Our target is a YdhG-like domain-containing protein from Anaerolineaceae.

Target sequence: MTTLRGRYKQIFEQACETGYIVAREGTPLPVLNAFWHFCKANRMPYLRVTARRKYARIHFDTFPAGRYFSDTEQEALRAIGRKYLKHGKFYMFGRDGITLPAVPLADVPTVADELLRLAMERTNDR

Starting minibinder: MLLRELEELLKELEDATEDSLDDVVHEVAERLLKLFEESRGNPKIQEAIDDSRHLIKESMDNKKNAVEYARELIEFVRRN

Modelled complex:
């Protein structure tokens, strides 16, 4: 029988290629805690998608990557959040992230990529 | 006093309803950020507050997780 740690380790390694994980509703606390610490150890932004039937909840926090957003970057996050206000309000947490409670499933890859690009722009800017 | 404020935050999380949970977690996270800034004199406590703040805000969709992280922070502060 595959251990819980072994299965979620594979998922975390796949997240290194995509930049995020897709979690199911009811994901156990030890898994979420392990993913947070995995992000810190690898200097990755924390990006978690909880997919449901029509919508996903997106949790995004750049603290594990050592990244904090400028006022301009904060406004870019708000602009993403405003696109989905009809599905639920979004939440900003200091300068290190956003939570989007209901993003249409079809939009998730585009939103995740946009969030990840914001987290990585400083390392790519000249 | 730090313990009193943390116990107050725990109470607010425990009292949250399904409809209020997102707002309550957001408020708790913002108050923990303030406590983090006020705790510069004790690096162990400061780090614990900040770690818990991030874990609690990432538990916005799960009240039980948020409450558990807050309880763990209180236990840590009591020991130190």
């Amino acid at each position: 029988m595959t251990t819980l740690r072994g299965r979620y380790k594979q998922i975390f390694e796949q997240a290194c290629e995509t930049g995020y994980i897709v979690a199911r509703e009811g994901t156990p606390l030890p898994v979420l805690n392990a993913f947070w610490h995995f992000c810190k150890a690898n200097r990755m932004p924390y990006l978690r998608v909880t997919a449901r039937r029509k919508y996903a909840r997106i949790h995004f926090d750049t603290f594990p990557a050592g990244r904090y957003f400028s006022d301009t970057e904060q406004e870019a996050l708000r602009a993403i959040g405003r696109k989905y206000l009809k599905h639920g309000k979004f939440y900003m947490f200091g300068r290190d992230g956003i939570t989007l409670p209901a993003v249409p499933l079809a939009d998730v890859p585009t939103v995740a990529d946009e969030l990840l690009r914001l987290a990585m722009e400083r390392t790519n800017d000249r | 006093m730090l313990l009193r404020e943390l116990e107050e935050l725990l109470k607010e999380l425990e009292d949250a309803t399904e409809d209020s949970l997102d707002d309550v977690v957001h408020e708790v996270a913002e108050r923990l950020l303030k406590l983090f800034e006020e705790s510069r004199g004790n690096p162990k406590i400061q780090e614990a507050i900040d770690d818990s703040r991030h874990l609690i805000k990432e538990s916005m969709d799960n009240k039980k997780n948020a409450v558990e992280y807050a309880r763990e922070l209180i236990e840590f502060v009591r020991r130190n």

Every structure and every change in binding we discuss is a computed prediction, not a measurement.

## Mutant 1: E58Y and Y69N

Taken as a pair, E58Y and Y69N are predicted to bind about as tightly as the running best, our starting design. On the binder's third helix, E58 lies against the target's W36 and Y46, close to the like-charged D61. Tyrosine keeps that packing, adds the target's H59 and hydrogen-bonds to its D61. On the fourth helix, the smaller N69 only grazes the target's L29, where tyrosine rested. A gain and a loss may cancel, and we keep neither replacement.

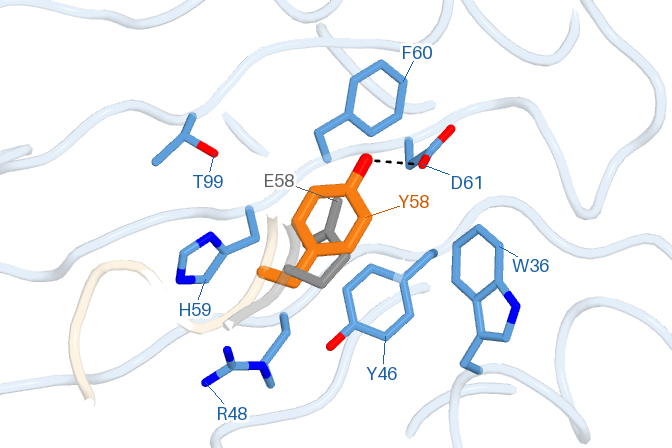
E58Y beside the target's W36, Y46, H59 and D61, with the old side chain gray, the new one orange and target residues blue. These views use one predicted model apiece and draw its polar contacts as dashes; some don't hold up in repeat predictions, and the text doesn't count them.

## Mutant 2: E30R and L55Y

With E30R and L55Y in place, the model engages the target about as well as with the running best. Position 30, on the binder's second helix, goes from brushing the target to making no stable contact. Position 55, on the third, trades packing on the target's W36 for a hydrogen bond to N33. The binder shifts, and its D50 takes over from D51 in pairing with the target's K40. Contacts seem merely rearranged, so we stay put.

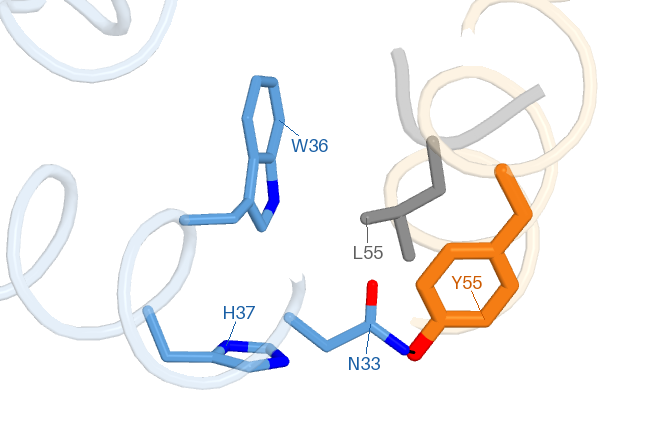
L55Y near the target's N33, W36 and H37.

## Mutant 3: L55I and N65Q

For L55I with N65Q, predicted affinity is roughly level with the running best. Branched I55 leaves the target's W36 and hardly reaches L29, while Q65, on the binder's fourth helix, sits against L29 as asparagine did. Polar contacts come and go elsewhere. Apparently the original leucine's packing is dispensable, but neither replacement is kept.

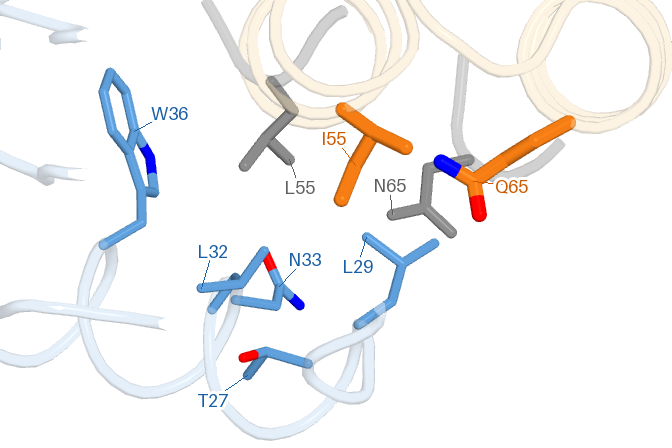
N65Q and L55I with the target's L29, N33 and W36.

## Mutant 4: H26L and E58P

Swapping in H26L and E58P is expected to leave a much weaker binder than the running best. H26, on the binder's second helix, lies against the target's Y91 and F93 and hydrogen-bonds to the backbone of M92, which leucine's side chain cannot do. Proline at 58 could distort the end of the third helix. The model cannot place this mutant reliably, so either may be responsible.

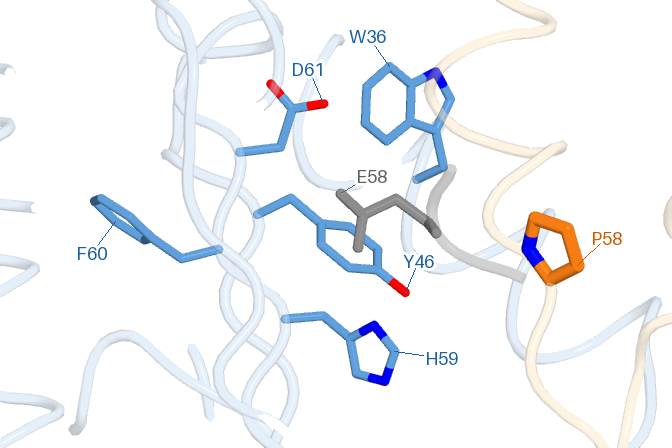
E58P laid onto the earlier design's pose, near the target's W36, Y46 and D61.

## Mutant 5: A29I and E68V

For predicted binding, A29I with E68V makes little difference against the running best. On the binder's second helix, isoleucine meets the target's F93 just as alanine did, while V68 gives up the glutamate's contact with the target's L29. The binder shifts, and its H54 loses a hydrogen bond to the target's D61. A larger nonpolar group seems tolerable at 29, but we carry nothing forward.

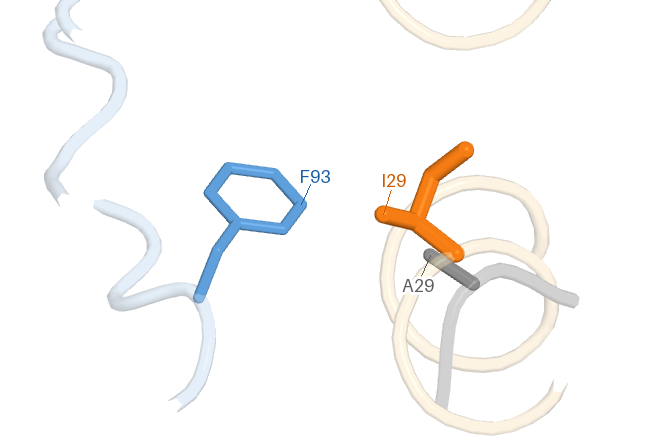
A29I beside the target's F93.

## Mutant 6: D22T and K57F

The mutant with D22T and K57F is predicted to bind less tightly than the running best. D22, on the binder's second helix, forms a salt bridge with the target's R57. K57, on the third, pairs with the target's D61 and D96. Both replacements are neutral, so lost charge pairing is a plausible cause, though the mutant's position on the target is too uncertain to check.

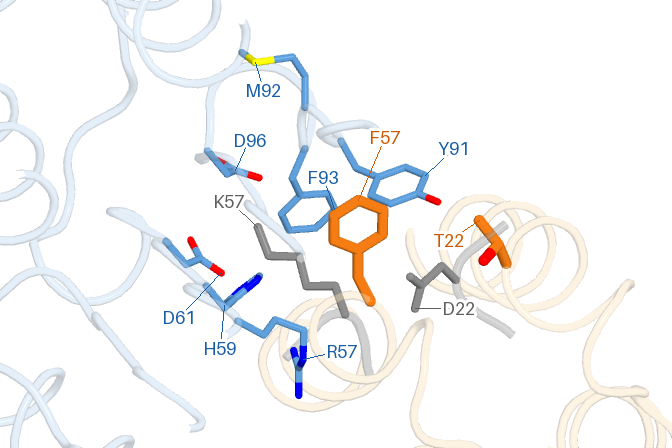
K57F and D22T with the target's R57, D61, Y91, F93 and D96.

## Mutant 7: A29K and M60R

With A29K and M60R in place, modelled binding is far poorer than for the running best, and no dependable arrangement emerges. The binder's A29 faces the target's F93, and its loop residue M60 rests on Y91, F93 and T99. We are putting positive charges onto a largely aromatic patch near the target's R57, where burial and repulsion could both be costly.

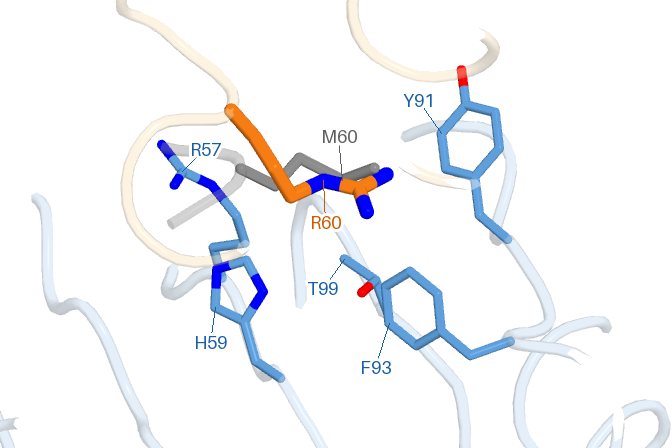
M60R among the target's R57, H59, Y91, F93 and T99.

## Mutant 8: E30P and F36Y

E30P with F36Y brings a predicted gain in affinity over the running best. Both sit on the binder's second helix. Glutamate only skimmed the target's M92, F93 and G94, and proline makes no lasting contact. Y36, however, settles against the target's F63, where phenylalanine had no steady partner. That aromatic contact may help, but it also appears with F36 in mutants 2 and 5 without a gain. Proline might reshape the helix, and we cannot divide the credit. Both go into the new running best.

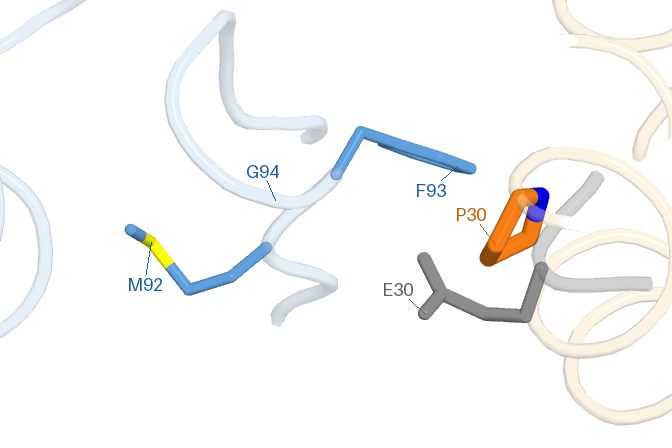
E30P near the target's M92, F93 and G94.

## Mutant 9: M60F and N65H

Swapping in M60F and N65H is expected to give a stronger binder than the running best. The loop side chain at 60 moves from the target's Y91, F93 and T99 to R57 and H59, both good partners for an aromatic ring. H65 retains the contact with the target's L29. Meanwhile the binder's H26 switches its hydrogen bond from the target's M92 to T99, and its P30 reaches F93. This repacking may explain the gain, and we keep both replacements.

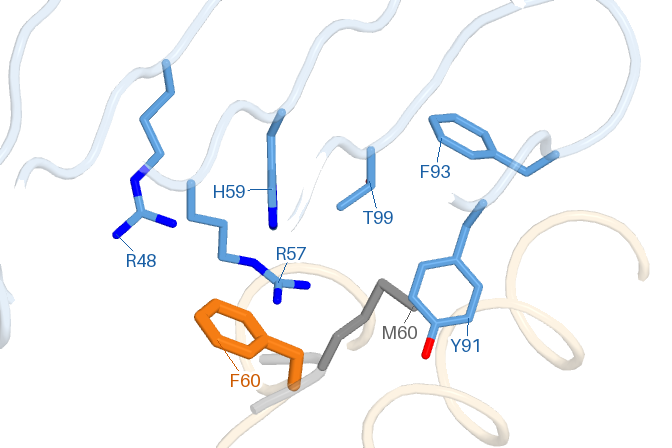
M60F with the target's R57, H59, Y91, F93 and T99.

## Mutant 10: P30M and E47T

For predicted binding, P30M with E47T is very harmful relative to the running best. Methionine still touches the target's F93, and T47, on the binder's third helix, loses only a marginal contact with H37. Further away, the binder's H26 leaves the target's T99, and its R53 loses a salt bridge to D96. Local contacts do not explain so large a drop, although proline may have been holding the helix in a useful shape.

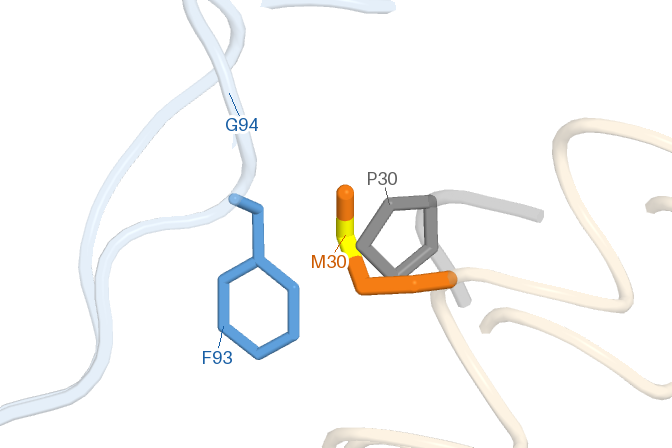
P30M beside the target's F93 and G94.

## Mutant 11: L33M and E58Q

Taken together, L33M and E58Q are predicted to bind far less tightly than the running best. On the binder's second helix, methionine meets the target's F63 as leucine did. E58 by now forms a salt bridge with the target's R48 and hydrogen-bonds to Y46 and H59. Glutamine bonds to Y46 and R48 but lacks the charge. That may matter in this arrangement, though neutral tyrosine was tolerated in the earlier one. The binder's H26 and P30 also lose contacts, so the cause remains open.

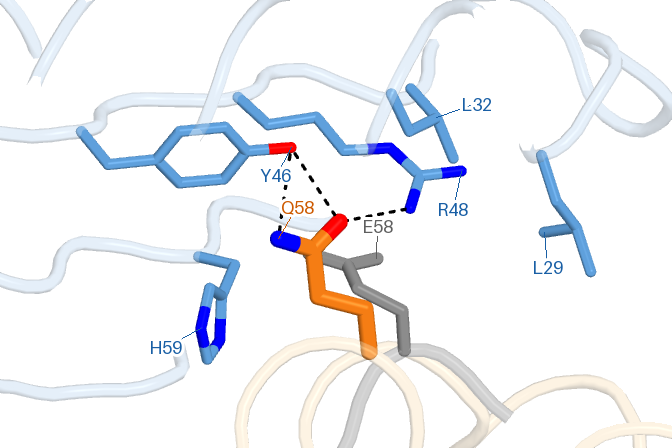
E58Q with the target's Y46, R48 and H59.

## Mutant 12: E47D and Y69I

With E47D and Y69I in place, the model engages the target less well than with the running best. The shorter D47 drops a faint contact with the target's H37, and I69 scarcely reaches L29, which the binder's H65 also leaves. Thinner cover over that leucine could contribute, but Y69N was tolerated in mutant 1, so the tyrosine is not clearly essential.

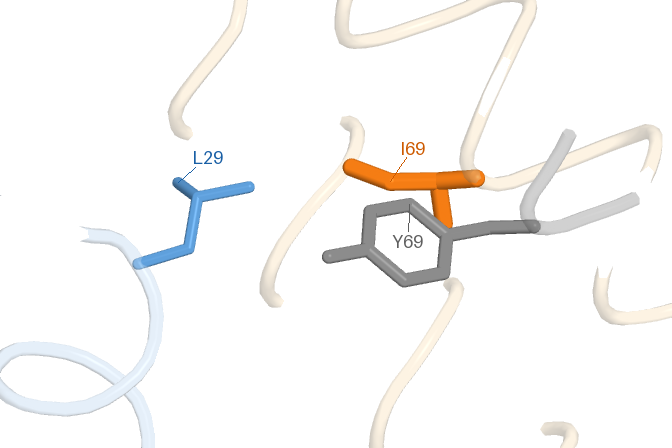
Y69I near the target's L29.

## Mutant 13: H26F and H54F

H26F with H54F brings a large predicted loss of affinity against the running best, leaving the binder's placement unresolved. Its H26 hydrogen-bonds to the target's T99 beside Y91, while H54, on the third helix, nestles among the target's N33, W36 and Y46. Phenylalanine keeps a ring but is bigger and cannot hydrogen-bond, which suggests that at least one site needs histidine's size or polarity.

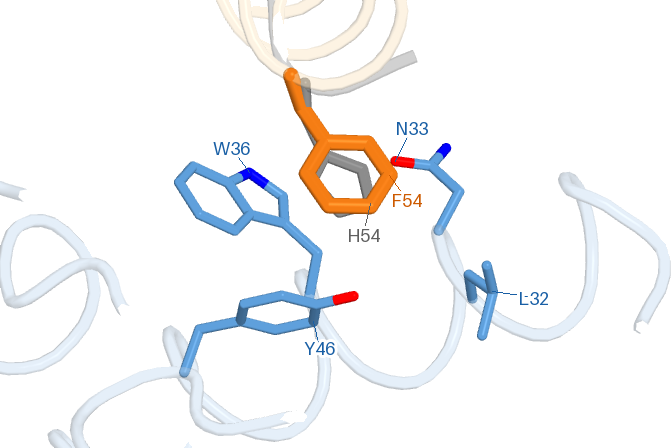
H54F among the target's L32, N33, W36 and Y46.

## Mutant 14: E47W and D50F

Swapping in E47W and D50F is expected to strengthen binding over the running best. Both lie on the binder's third helix. D50 had a hydrogen bond to the target's W36 and a salt bridge to K40. Phenylalanine gives these up and lies against W36, K40, F63 and P64. Tryptophan at 47 rests on the target's K40, where glutamate only brushed H37. Covering these rings and the lysine's hydrocarbon stem probably outweighs the lost polar bonds. We carry both forward.

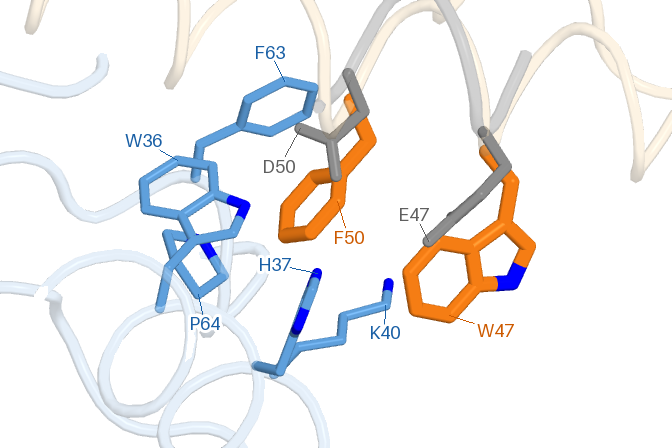
D50F and E47W with the target's W36, H37, K40, F63 and P64.

## Mutant 15: Y36M and R53G

For predicted binding, Y36M with R53G does great harm compared with the running best, and the model finds no trustworthy fit. The binder's Y36 and R53 both lean on the target's F63, and R53 also touches F93 and forms salt bridges with D61 and D96. Glycine removes that side chain and may loosen the third helix, while methionine removes a ring. Either could contribute.

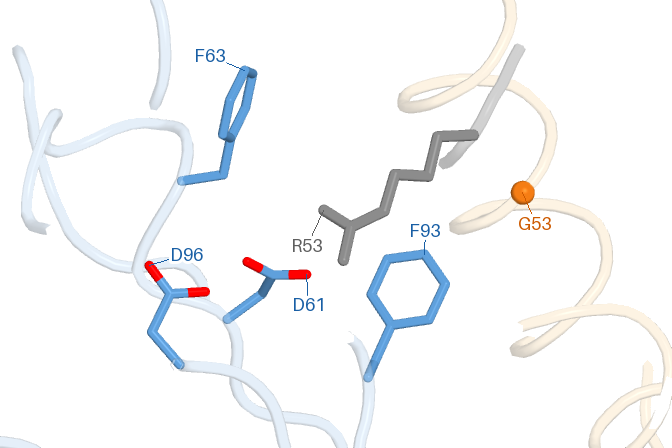
R53G near the target's D61, F63, F93 and D96.

## Mutant 16: H26V and R53W

The mutant with H26V and R53W is predicted to bind far less tightly than the running best, again with no reliable placement. Valine cannot make the histidine's hydrogen bond to the target's T99. Tryptophan offers bulk at 53 but no charge for the target's D61 and D96. Both native side chains combine packing with polar bonds, and losing that combination is a likely cause.

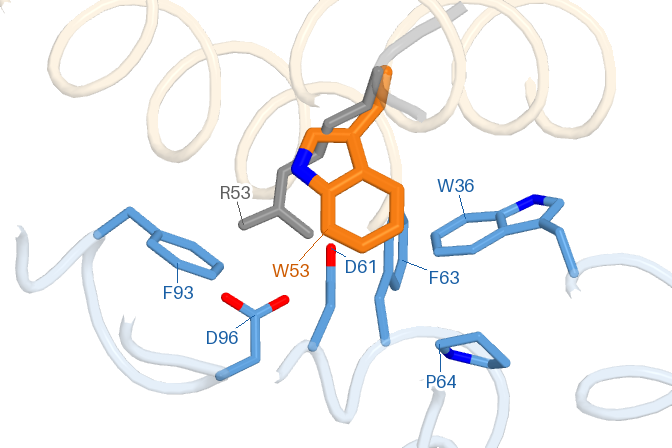
R53W laid onto the earlier design's pose, near the target's D61, F63, F93 and D96.

## What the predictions favor

The overall best is mutant 14, carrying E30P, F36Y, E47W, D50F, M60F and N65H. It is predicted to bind far better than the start, with a confidently modelled interface.

Final sequence: MLLRELEELLKELEDATEDSLDDVVHEVAPRLLKLYEESRGNPKIQWAIFDSRHLIKESFDNKKHAVEYARELIEFVRRN

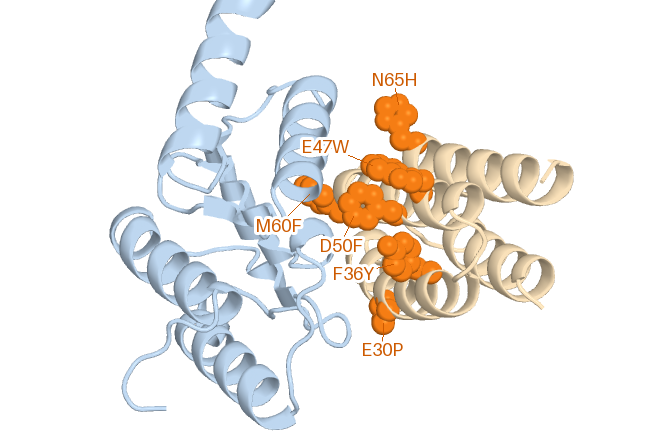
The final complex, target pale blue and binder pale orange, with side chains that differ from the start as orange spheres.

The predictions favor aromatic side chains at binder positions 36, 47 and 50, covering the target's W36, K40, F63 and P64, and another at 60, against R57 and H59. Alanine at 29 and proline at 30 sit on the target's F93.

Around that packing, they favor matched charges: the binder's D22, D23 and E58 facing the target's R57, K89 and R48, and the binder's R53 and K57 facing the acidic D61 and D96 patch. Histidines at 26 and 54 supply both packing and hydrogen bonds.

Because every replacement came with a partner, no single one has a proven effect. Still, the predictions argue against adding positive charge at 29 and 60, stripping charge from 22, 53 and 57, making the histidines at 26 and 54 nonpolar, undoing the proline at 30, or putting proline or glycine into the third helix's binding face.